# Side-chain replacements in an antibody Fv against a RelE/StbE family toxin

The target was a RelE/StbE family addiction module toxin from Spirochaetales.

Target sequence: MYTIKLTQIAAEFIAKLDNKSQQQVLQKIEVLKEYPLKVGKPLKGNLQDYRSIRAVGQRYRIIYQVKENEIEVIIVAVGIRRDGDKKRDIYELMKKYLKIGLLPQ

Starting Fv, with each chain numbered sequentially: VH: EVQLVQSGAEVKEPGSSVKVSCKASGGTLAYVPSSWVRQAPGQGLEWMGVIVLILGRINYAQKFQGRVTITADESTTTVYMELSSLRSDDTALYYCARDPQFPDGEVDDDNNFAPWGQGTLVTVSS VL: AIRMTQSPSSLSASVGDRVTITCRASQSIFNVLNWYQQKPGKAPKVLIYGADTLMSGVPSRFSGSGSGTDFTLTISRLQPEDFATYYCQQMFISSYSFGGGTKVEIK

The two are predicted to dock like this:
Amino acid sequence: MYTIKLTQIAAEFIAKLDNKSQQQVLQKIEVLKEYPLKVGKPLKGNLQDYRSIRAVGQRYRIIYQVKENEIEVIIVAVGIRRDGDKKRDIYELMKKYLKIGLLPQ
Amino acid sequence: EVQLVQSGAEVKEPGSSVKVSCKASGGTLAYVPSSWVRQAPGQGLEWMGVIVLILGRINYAQKFQGRVTITADESTTTVYMELSSLRSDDTALYYCARDPQFPDGEVDDDNNFAPWGQGTLVTVSS
Amino acid sequence: AIRMTQSPSSLSASVGDRVTITCRASQSIFNVLNWYQQKPGKAPKVLIYGADTLMSGVPSRFSGSGSGTDFTLTISRLQPEDFATYYCQQMFISSYSFGGGTKVEIK
């Protein structure tokens, strides 16, 4: 079983959600304890070291890294999926977060 | 390097309000959660609230809900905390603090190291 | 709100001793916990964030461990300058509550 760790930015986003969405996101994060490399999708480009899973239907994405040697999953961000919206889409925000050092490498 | 510099000590009458400022000398206000924490004489640390501009999030501790307001001015990199309806048990040292994970120790960053301001003593006369 | 129980409230130890301070959360906070050191008349200083990550410039005799609800700060060989009060703080969902503090006095 993998240990789940959160970045502060991920924790802050989860804290922003209403109670029902918050619980659904946390439940989905628990899925990552057993098979984090089999669930979700790997990301591409500058985000190639990350994976994502869907939460609350297709509304949110949970972005994570798997540290296989440490048996850890790092939840690096949670956000809204809005393809084509550079200001609100989580993948566009991830690129920005990497550039300004808000995420672990 | 980021330093947080707070406004000076204040002596206030019961029932009045106080507004404490916290100016960052470097870094950016938008990315870093900024908290206000107080410490009454001889007591432990008490969290009052947080502002997280990049997420549009403000939360207050329930004890202070309705009396505390946290605001920010990005153009001057300053965060403010206003506490209203003051009473004698609000006498405390008030600190602003930033999340130590930001930035990741890079660049403009570097180590600084004092993610807490120097503290502002607010004394409410009895 | 998440309650943080910190123990002990105070302790006395000799230079060179190993000191252990614990915090327990009322519900899981994953690893979202910081440790602070505060000396009399000074602002608190961050020692550890994310439960186990040392801040730059903090001596390696300090270490943090734990996840979920139980967390530990360890000073492996206490030094005279480590006389201080130590606090944990959870920074998970909504509130960022502190533990009650642990005053470490050097004999």
């Amino acid at each position: 079983m993998y240990t789940i760790k959160l970045t502060q930015i991920a924790a802050e986003f989860i804290a922003k959600l209403d109670n029902k969405s918050q619980q659904q996101v946390l439940q989905k994060i628990e899925v990552l304890k057993e098979y984090p490399l089999k669930v979700g999708k790997p990301l591409k480009g500058n985000l190639q070291d990350y994976r994502s899973i869907r939460a609350v239907g297709q509304r949110y994405r949970i972005i994570y890294q798997v540290k296989e040697n440490e048996i850890e999953v790092i939840i690096v961000a949670v956000g809204i999926r809005r393809d084509g919206d550079k200001k609100r889409d989580i993948y566009e925000l991830m690129k920005k977060y990497l550039k300004i050092g808000l995420l672990p490498q | 390097e980021v330093q947080l510099v707070q406004s000076g000590a204040e002596v206030k009458e019961p029932g009045s309000s106080v507004k404490v400022s916290c100016k960052a000398s470097g870094g950016t206000l938008a990315y870093v959660p900024s908290s206000w924490v107080r410490q009454a004489p001889g007591q432990g640390l008490e969290w009052m609230g947080v502002i997280v501009l990049i997420l549009g999030r403000i939360n207050y501790a329930q004890k202070f809900q309705g009396r505390v307001t946290i605001t920010a001015d990005e153009s001057t990199t300053t965060v403010y905390m206003e506490l209203s309806s003051l009473r004698s048990d609000d006498t405390a040292l008030y600190y602003c603090a930033r999340d130590p994970q930001f930035p990741d120790g890079e660049v403009d960053d570097d180590n600084n190291f004092a993610p807490w301001g120097q503290g502002t003593l607010v004394t409410v006369s009895s | 709100a998440i309650r943080m129980t910190q123990s002990p409230s105070s302790l006395s130890a000799s230079v060179g001793d190993r000191v252990t301070i614990t915090c327990r959360a009322s519900q899981s906070i994953f690893n979202v916990l910081n440790w602070y050191q505060q000396k009399p008349g000074k602002a608190p200083k961050v020692l550890i964030y994310g439960a186990d990550t040392l801040m730059s410039g903090v001596p390696s005799r300090f270490s943090g461990s734990g996840s979920g609800t139980d967390f530990t700060l360890t000073i492996s060989r206490l030094q005279p300058e480590d006389f201080a009060t130590y606090y944990c703080q959870q920074m998970f969902i909504s509130s960022y509550s502190f533990g009650g503090g642990t005053k470490v006095e050097i004999k």

All structures and effects on binding were computed, and none was measured.

## Contacts along the target helix bearing E12

Trial 1 combined heavy-chain V52P with light-chain I93L. In the starting design, V52 grazed target E12, while I93 rested against target I14, A15 and Q22. The pair was computed to be strongly unfavorable, and the starting design remained the running best. The variant could not be placed reliably on the target, so its contacts were unknown. Proline restricts the backbone and may have distorted CDR-H2, but the two replacements could not be judged separately.

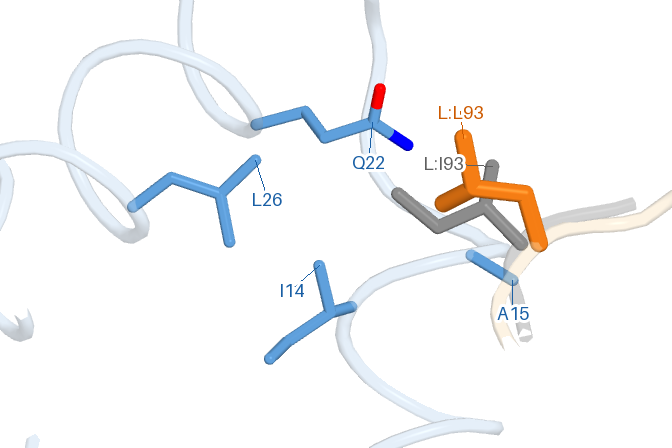
Light-chain I93L is shown with target I14, A15, Q22 and L26, with the old side chain in gray, the new one in orange and target residues in blue. Here and below, any dashes link polar atoms that lie close in one sampled model; the text follows the consensus of the predictions, so the two can differ.

Trial 2 introduced light-chain Y96R, replacing a tyrosine that hydrogen-bonded to target E12. The replacement was computed to be neutral and was not kept. Arginine formed a salt bridge with the same glutamate. Heavy-chain R57 already paired with E12, so a further positive charge may have had little to add.

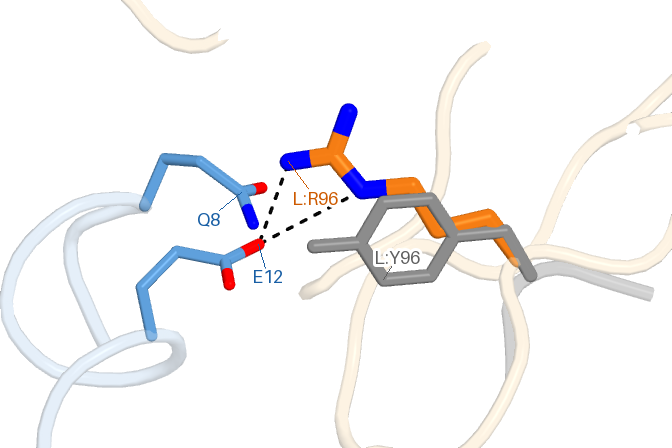
Light-chain Y96R is shown with target Q8 and E12.

## CDR-L1 and the heavy-chain loops

In trial 3, light-chain F30Y altered a ring that lay against target I4, L6 and L26. This was computed to be favorable, and the variant became the running best. Tyrosine preserved that packing and added a hydrogen bond to target E30. It probably suited the site because its ring covered the hydrophobic patch while its hydroxyl reached the acidic residue at the edge.

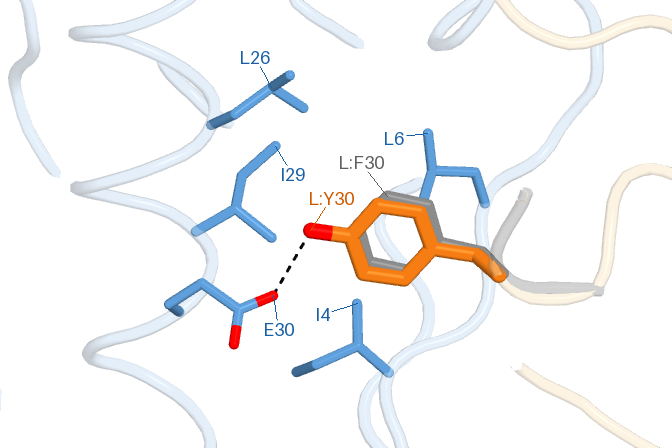
Light-chain F30Y is shown with target I4, L6, L26, I29 and E30.

Trial 4 paired heavy-chain P33T, in CDR-H1, with heavy-chain V52P, in CDR-H2. Both original residues made only marginal contact with target E12. The computed effect was strongly unfavorable, and the pair was discarded. T33 had no consistent contact, and P52 remained at the fringe of E12. Elsewhere in the heavy chain, Y31 lost its packing on target K96, L55 lost its packing on E12, and R57 lost its salt bridge to E12. These wider losses suggested that one or both positions supported the shape of the loops. V52P had now appeared in two strongly unfavorable pairs, although never alone.

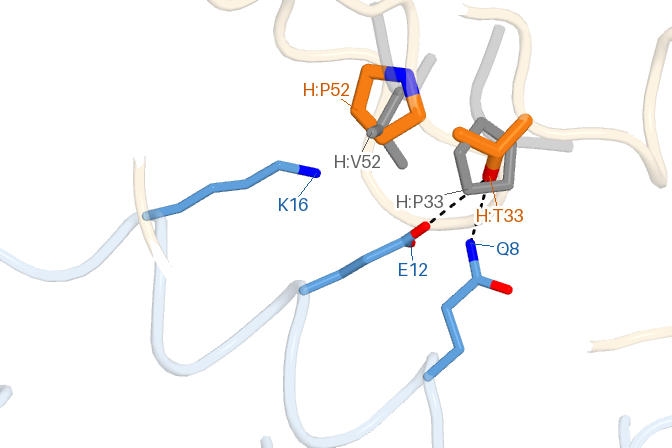
Heavy-chain P33T and V52P are shown with target Q8, E12 and K16.

Trial 5 made the light-chain replacement Y30K, removing the ring that covered target I4, L6 and L26 and the hydroxyl that bonded to target E30. It was computed to be strongly unfavorable, so tyrosine stayed. No dependable binding arrangement emerged. Lysine could in principle pair with E30, but a flexible, charged side chain was probably a poor substitute for a ring on this hydrophobic surface.

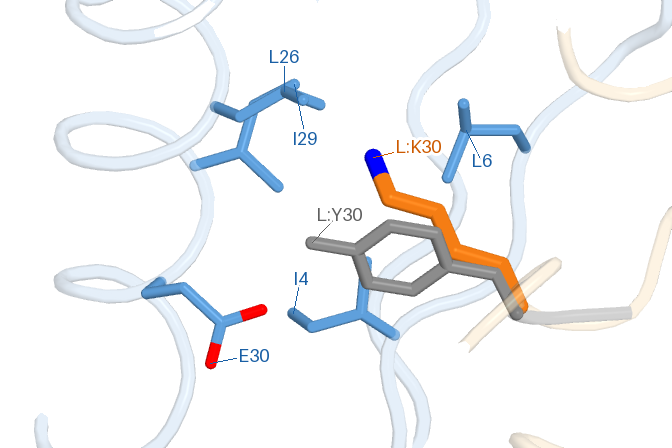
Light-chain Y30K is shown laid onto the earlier design's pose, with target I4, L6, L26, I29 and E30.

Trial 6 tested heavy-chain D104H at a CDR-H3 position where aspartate had no persistent contact with the target. The replacement was computed to be favorable and was carried into the running best alongside light-chain F30Y. Histidine made no persistent contact either, so the contacts did not explain the gain. An indirect effect on the charge or conformation of the loop was possible.

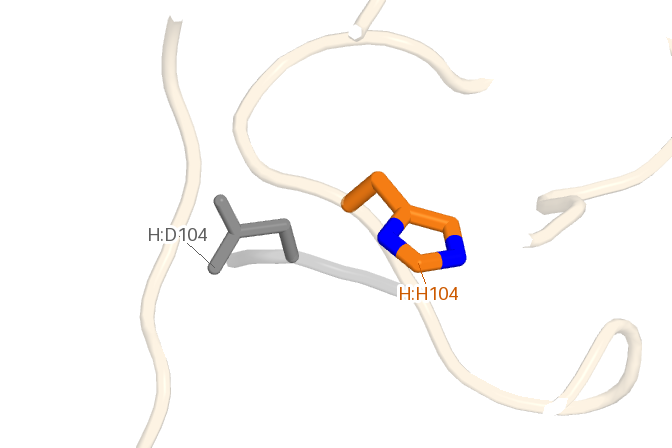
Heavy-chain D104H is shown, with no target residue near enough to be drawn.

## CDR-L3, CDR-H2 and the target's hydrophobic surfaces

In trial 7, light-chain Y96D put an acidic residue in place of the tyrosine that hydrogen-bonded to target E12. The computed effect was negligible, and the running best was unchanged. Aspartate did not engage the target. Heavy-chain Q101 gained a hydrogen bond to the backbone of target Q8, while heavy-chain P33 lost its packing on E12. With either charge tolerated at position 96, the tyrosine's hydrogen bond appeared dispensable.

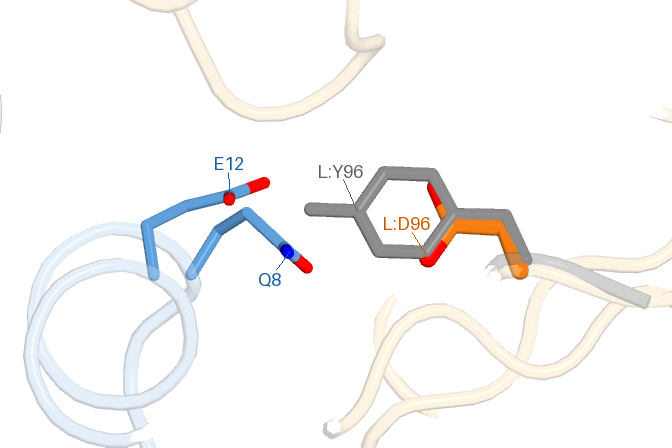
Light-chain Y96D is shown with target Q8 and E12.

Trial 8 combined heavy-chain I54A with light-chain F92I. I54 had brushed target Y97, and F92 had packed against target L6 and L26. Together the replacements were computed to be strongly unfavorable, and neither was retained. A54 had no regular contact, I92 kept only L26, and the Fv shifted on the target. Light-chain Y30 and V32 picked up target I29 and L6, respectively, but heavy-chain P33 left target E12, and heavy-chain L55 left both E12 and F13. Shrinking two hydrophobic side chains may have loosened the fit, though the contribution of each was unresolved.

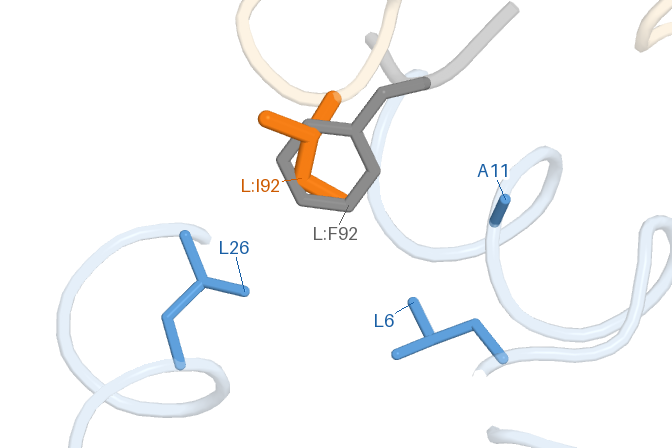
Light-chain F92I is shown with target L6, A11 and L26.

Trial 9 examined light-chain Y30V, again replacing the tyrosine that spanned target I4, L6, L26 and E30. Valine was computed to be unfavorable and was not adopted. It still packed on I4 and L6 but lost L26 and the hydrogen bond to E30. New contacts from heavy-chain Q101 to the target Q8 backbone and from light-chain V32 to L6 evidently did not compensate. The series at position 30 suggested that hydrophobic character preserved part of the interaction, an aromatic ring extended it, and the tyrosine hydroxyl strengthened it further.

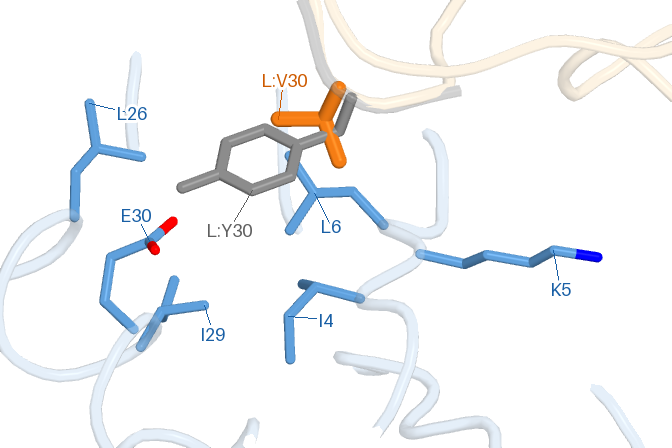
Light-chain Y30V is shown with target I4, K5, L6, L26, I29 and E30.

Trial 10 brought together heavy-chain I54D and light-chain F92M, changing the residue that skimmed target Y97 and the ring that lay on target L6 and L26. A strongly unfavorable effect was computed, and the running best stood. D54 formed a salt bridge with target K96, M92 packed on L6 and target I14, and light-chain V32 also reached L6. However, heavy-chain L55 lost its packing on target E12 and F13 and its backbone hydrogen bond to target K16. As in trial 8, the penalty coincided with the loss of L55 packing, which may have mattered more than the new salt bridge.

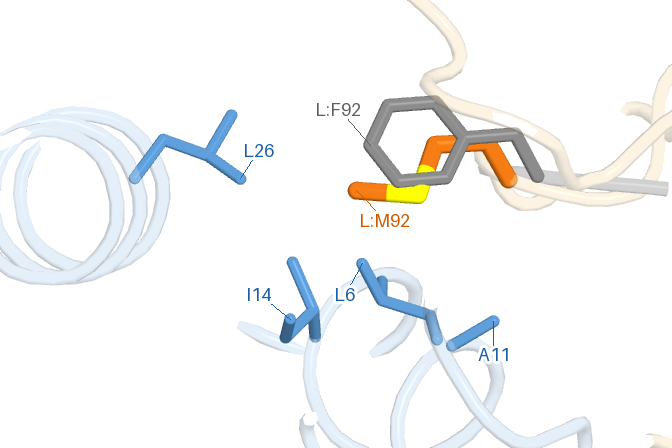
Light-chain F92M is shown with target L6, A11, I14 and L26.

## CDR-H3 and CDR-L3 around target Q8

In trial 11, heavy-chain F102W enlarged a ring that contacted target Q8, I9 and L102. This was computed to make little difference, and phenylalanine was retained. Tryptophan touched the same residues, while heavy-chain P33 lost contact with target E12. The site apparently had room for the larger ring but offered it no new partner.

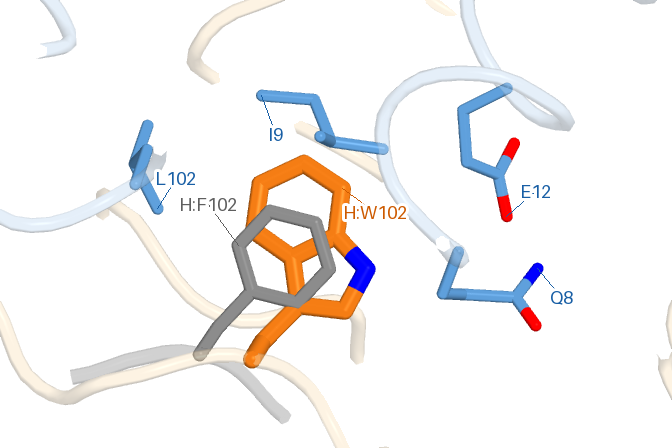
Heavy-chain F102W is shown with target Q8, I9, E12 and L102.

Trial 12 introduced heavy-chain D99V and Q101L. D99 had packed on target Q8, and Q101 had touched it only lightly. The pair was computed to be favorable, and both joined the running best. V99 and L101 each packed on Q8, and L101 also reached target L102. The Fv shifted, with heavy-chain N111 gaining a hydrogen bond to the target G101 backbone, heavy-chain F102 leaving target Q8 and I9, and heavy-chain P33 leaving target E12. The gain could have reflected better nonpolar packing or removal of the D99 charge, which had lain close to the like-charged E12 in the starting design. Neither replacement was tested alone.

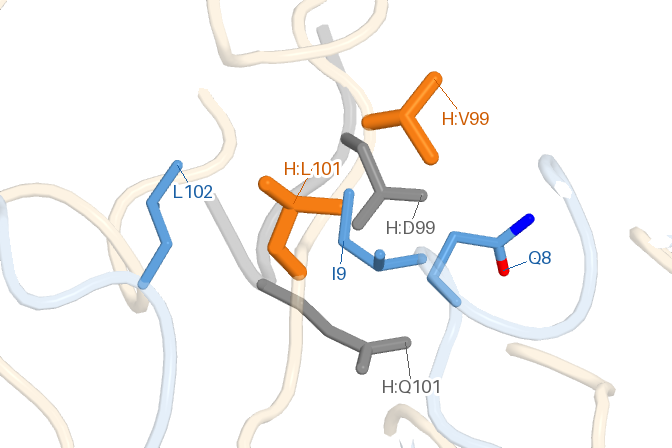
Heavy-chain D99V and Q101L are shown with target Q8, I9 and L102.

Trial 13 paired heavy-chain P103S with light-chain I93L. P103 had rested on target P104, and I93 on target I14 and A15. The combination was computed to be neutral and was set aside. S103 lost contact with the target, while L93 kept I14 and exchanged A15 for Q22. Heavy-chain F102 gained target T7 and light-chain V32 gained target A11, whereas heavy-chain R57 lost A15 and heavy-chain N111 lost its bond to target G101. These changes may have balanced out. The tolerance of I93L here also made heavy-chain V52P the likelier cause of the penalty in trial 1.

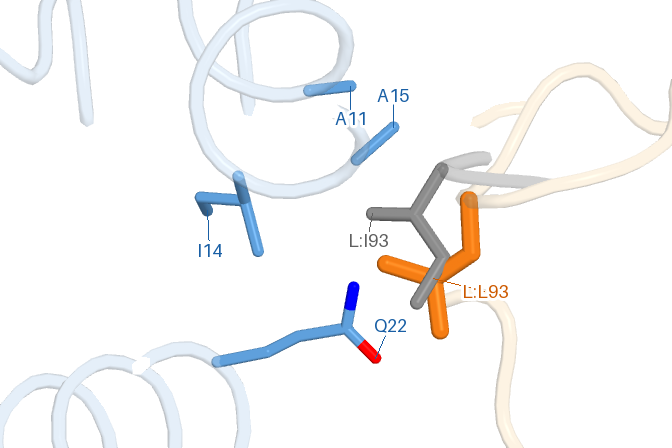
Light-chain I93L is shown with target A11, I14, A15 and Q22.

Trial 14 tested light-chain Y96K, where tyrosine both packed on and hydrogen-bonded to target E12. No appreciable change was computed, and tyrosine remained. Lysine formed a salt bridge with E12, while heavy-chain R57 lost its own bridge and moved from target A15 to F13. The backbone hydrogen bond to target K16 passed from heavy-chain L55 to I58, and light-chain M91 gained packing on target Q8. The interface seemed to have traded equivalent contacts, consistent with the tolerance of arginine and aspartate at position 96.

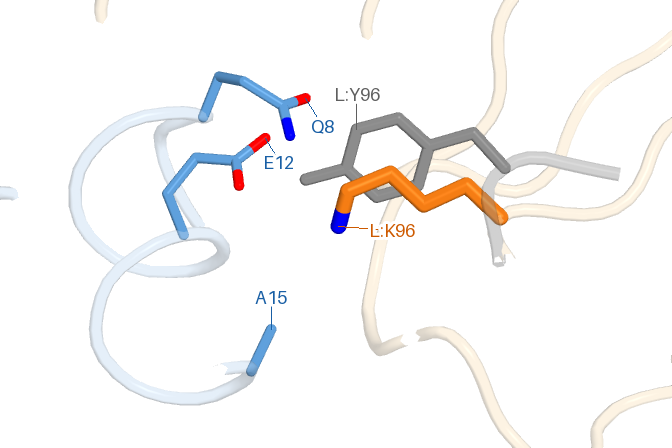
Light-chain Y96K is shown with target Q8, E12 and A15.

Trial 15 combined heavy-chain H104W and E106D, at positions that had only glancing contact with target I74 and P104, respectively. The pair was computed to be neutral and was not carried forward. W104 packed on target T7 and I74, D106 stayed marginal, and heavy-chain V107 gained contact with target P104. The added packing may have been too peripheral to matter, or it may have been offset by E106D.

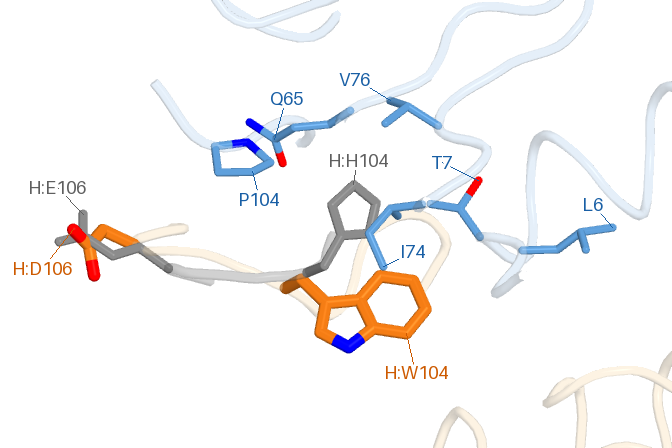
Heavy-chain H104W and E106D are shown with target L6, T7, Q65, I74, V76 and P104.

In trial 16, light-chain M91Y changed a residue that made a backbone hydrogen bond to target Q8. The replacement was computed to be strongly unfavorable and was rejected. Tyrosine kept that bond and added packing on Q8, while heavy-chain N111 lost its bond to target G101. That bond had also disappeared without penalty in trial 13, so the contacts did not account for the size of the effect. The rigid ring may have crowded the junction between the two CDR3 loops.

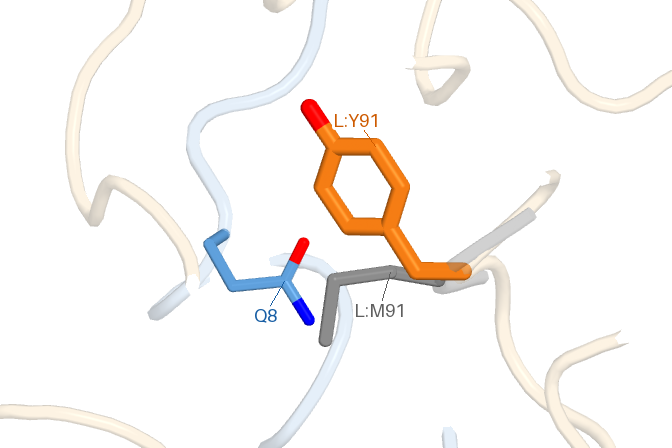
Light-chain M91Y is shown with target Q8.

## The resulting design and the target's preferences

The best design came from trial 12 and carried light-chain F30Y with heavy-chain D99V, Q101L and D104H. It was computed to be much more favorable than the starting design, and its interface was predicted with confidence.

Final sequence: VH: EVQLVQSGAEVKEPGSSVKVSCKASGGTLAYVPSSWVRQAPGQGLEWMGVIVLILGRINYAQKFQGRVTITADESTTTVYMELSSLRSDDTALYYCARVPLFPHGEVDDDNNFAPWGQGTLVTVSS VL: AIRMTQSPSSLSASVGDRVTITCRASQSIYNVLNWYQQKPGKAPKVLIYGADTLMSGVPSRFSGSGSGTDFTLTISRLQPEDFATYYCQQMFISSYSFGGGTKVEIK

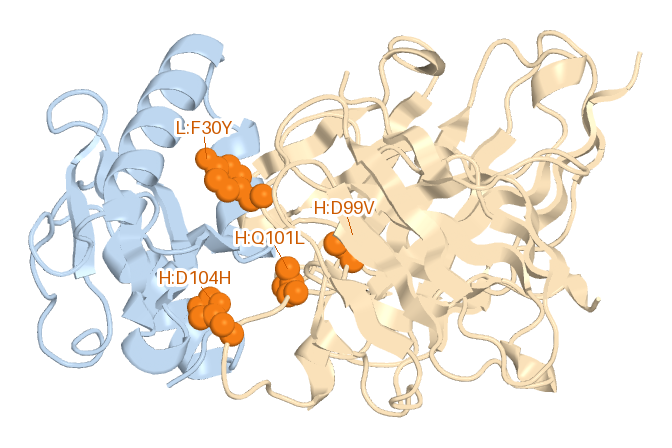
The whole final complex is shown with the target in pale blue, the Fv in pale orange and the side chains that differ from the start as orange spheres.

The predictions favored an aromatic ring at light-chain position 30 over the target's hydrophobic patch around I4 and L6, preferably tyrosine with its hydrogen bond to target E30. Around target Q8 and L102, they favored the nonpolar pair of heavy-chain V99 and L101. Histidine was preferred to aspartate at heavy-chain position 104, for reasons that remained unclear.

The modelled interface also rested on heavy-chain L55 against target E12 and F13, heavy-chain R57 paired with E12, and heavy-chain Y31 against target K96, I100 and L102. Light-chain N31 bonded to the target L6 backbone, and light-chain D52 paired with target K5. None of these binder residues was varied. Light-chain position 96 accepted either charge, and heavy-chain position 102 accepted a larger ring, without predicted gain.

The predictions argued against lysine or valine at light-chain position 30 and tyrosine at light-chain position 91. On evidence from pairs only, they also argued against proline at heavy-chain position 52 and favored keeping the bulky hydrophobic residues heavy-chain I54 and light-chain F92. New salt bridges brought no predicted advantage in any variant that formed one.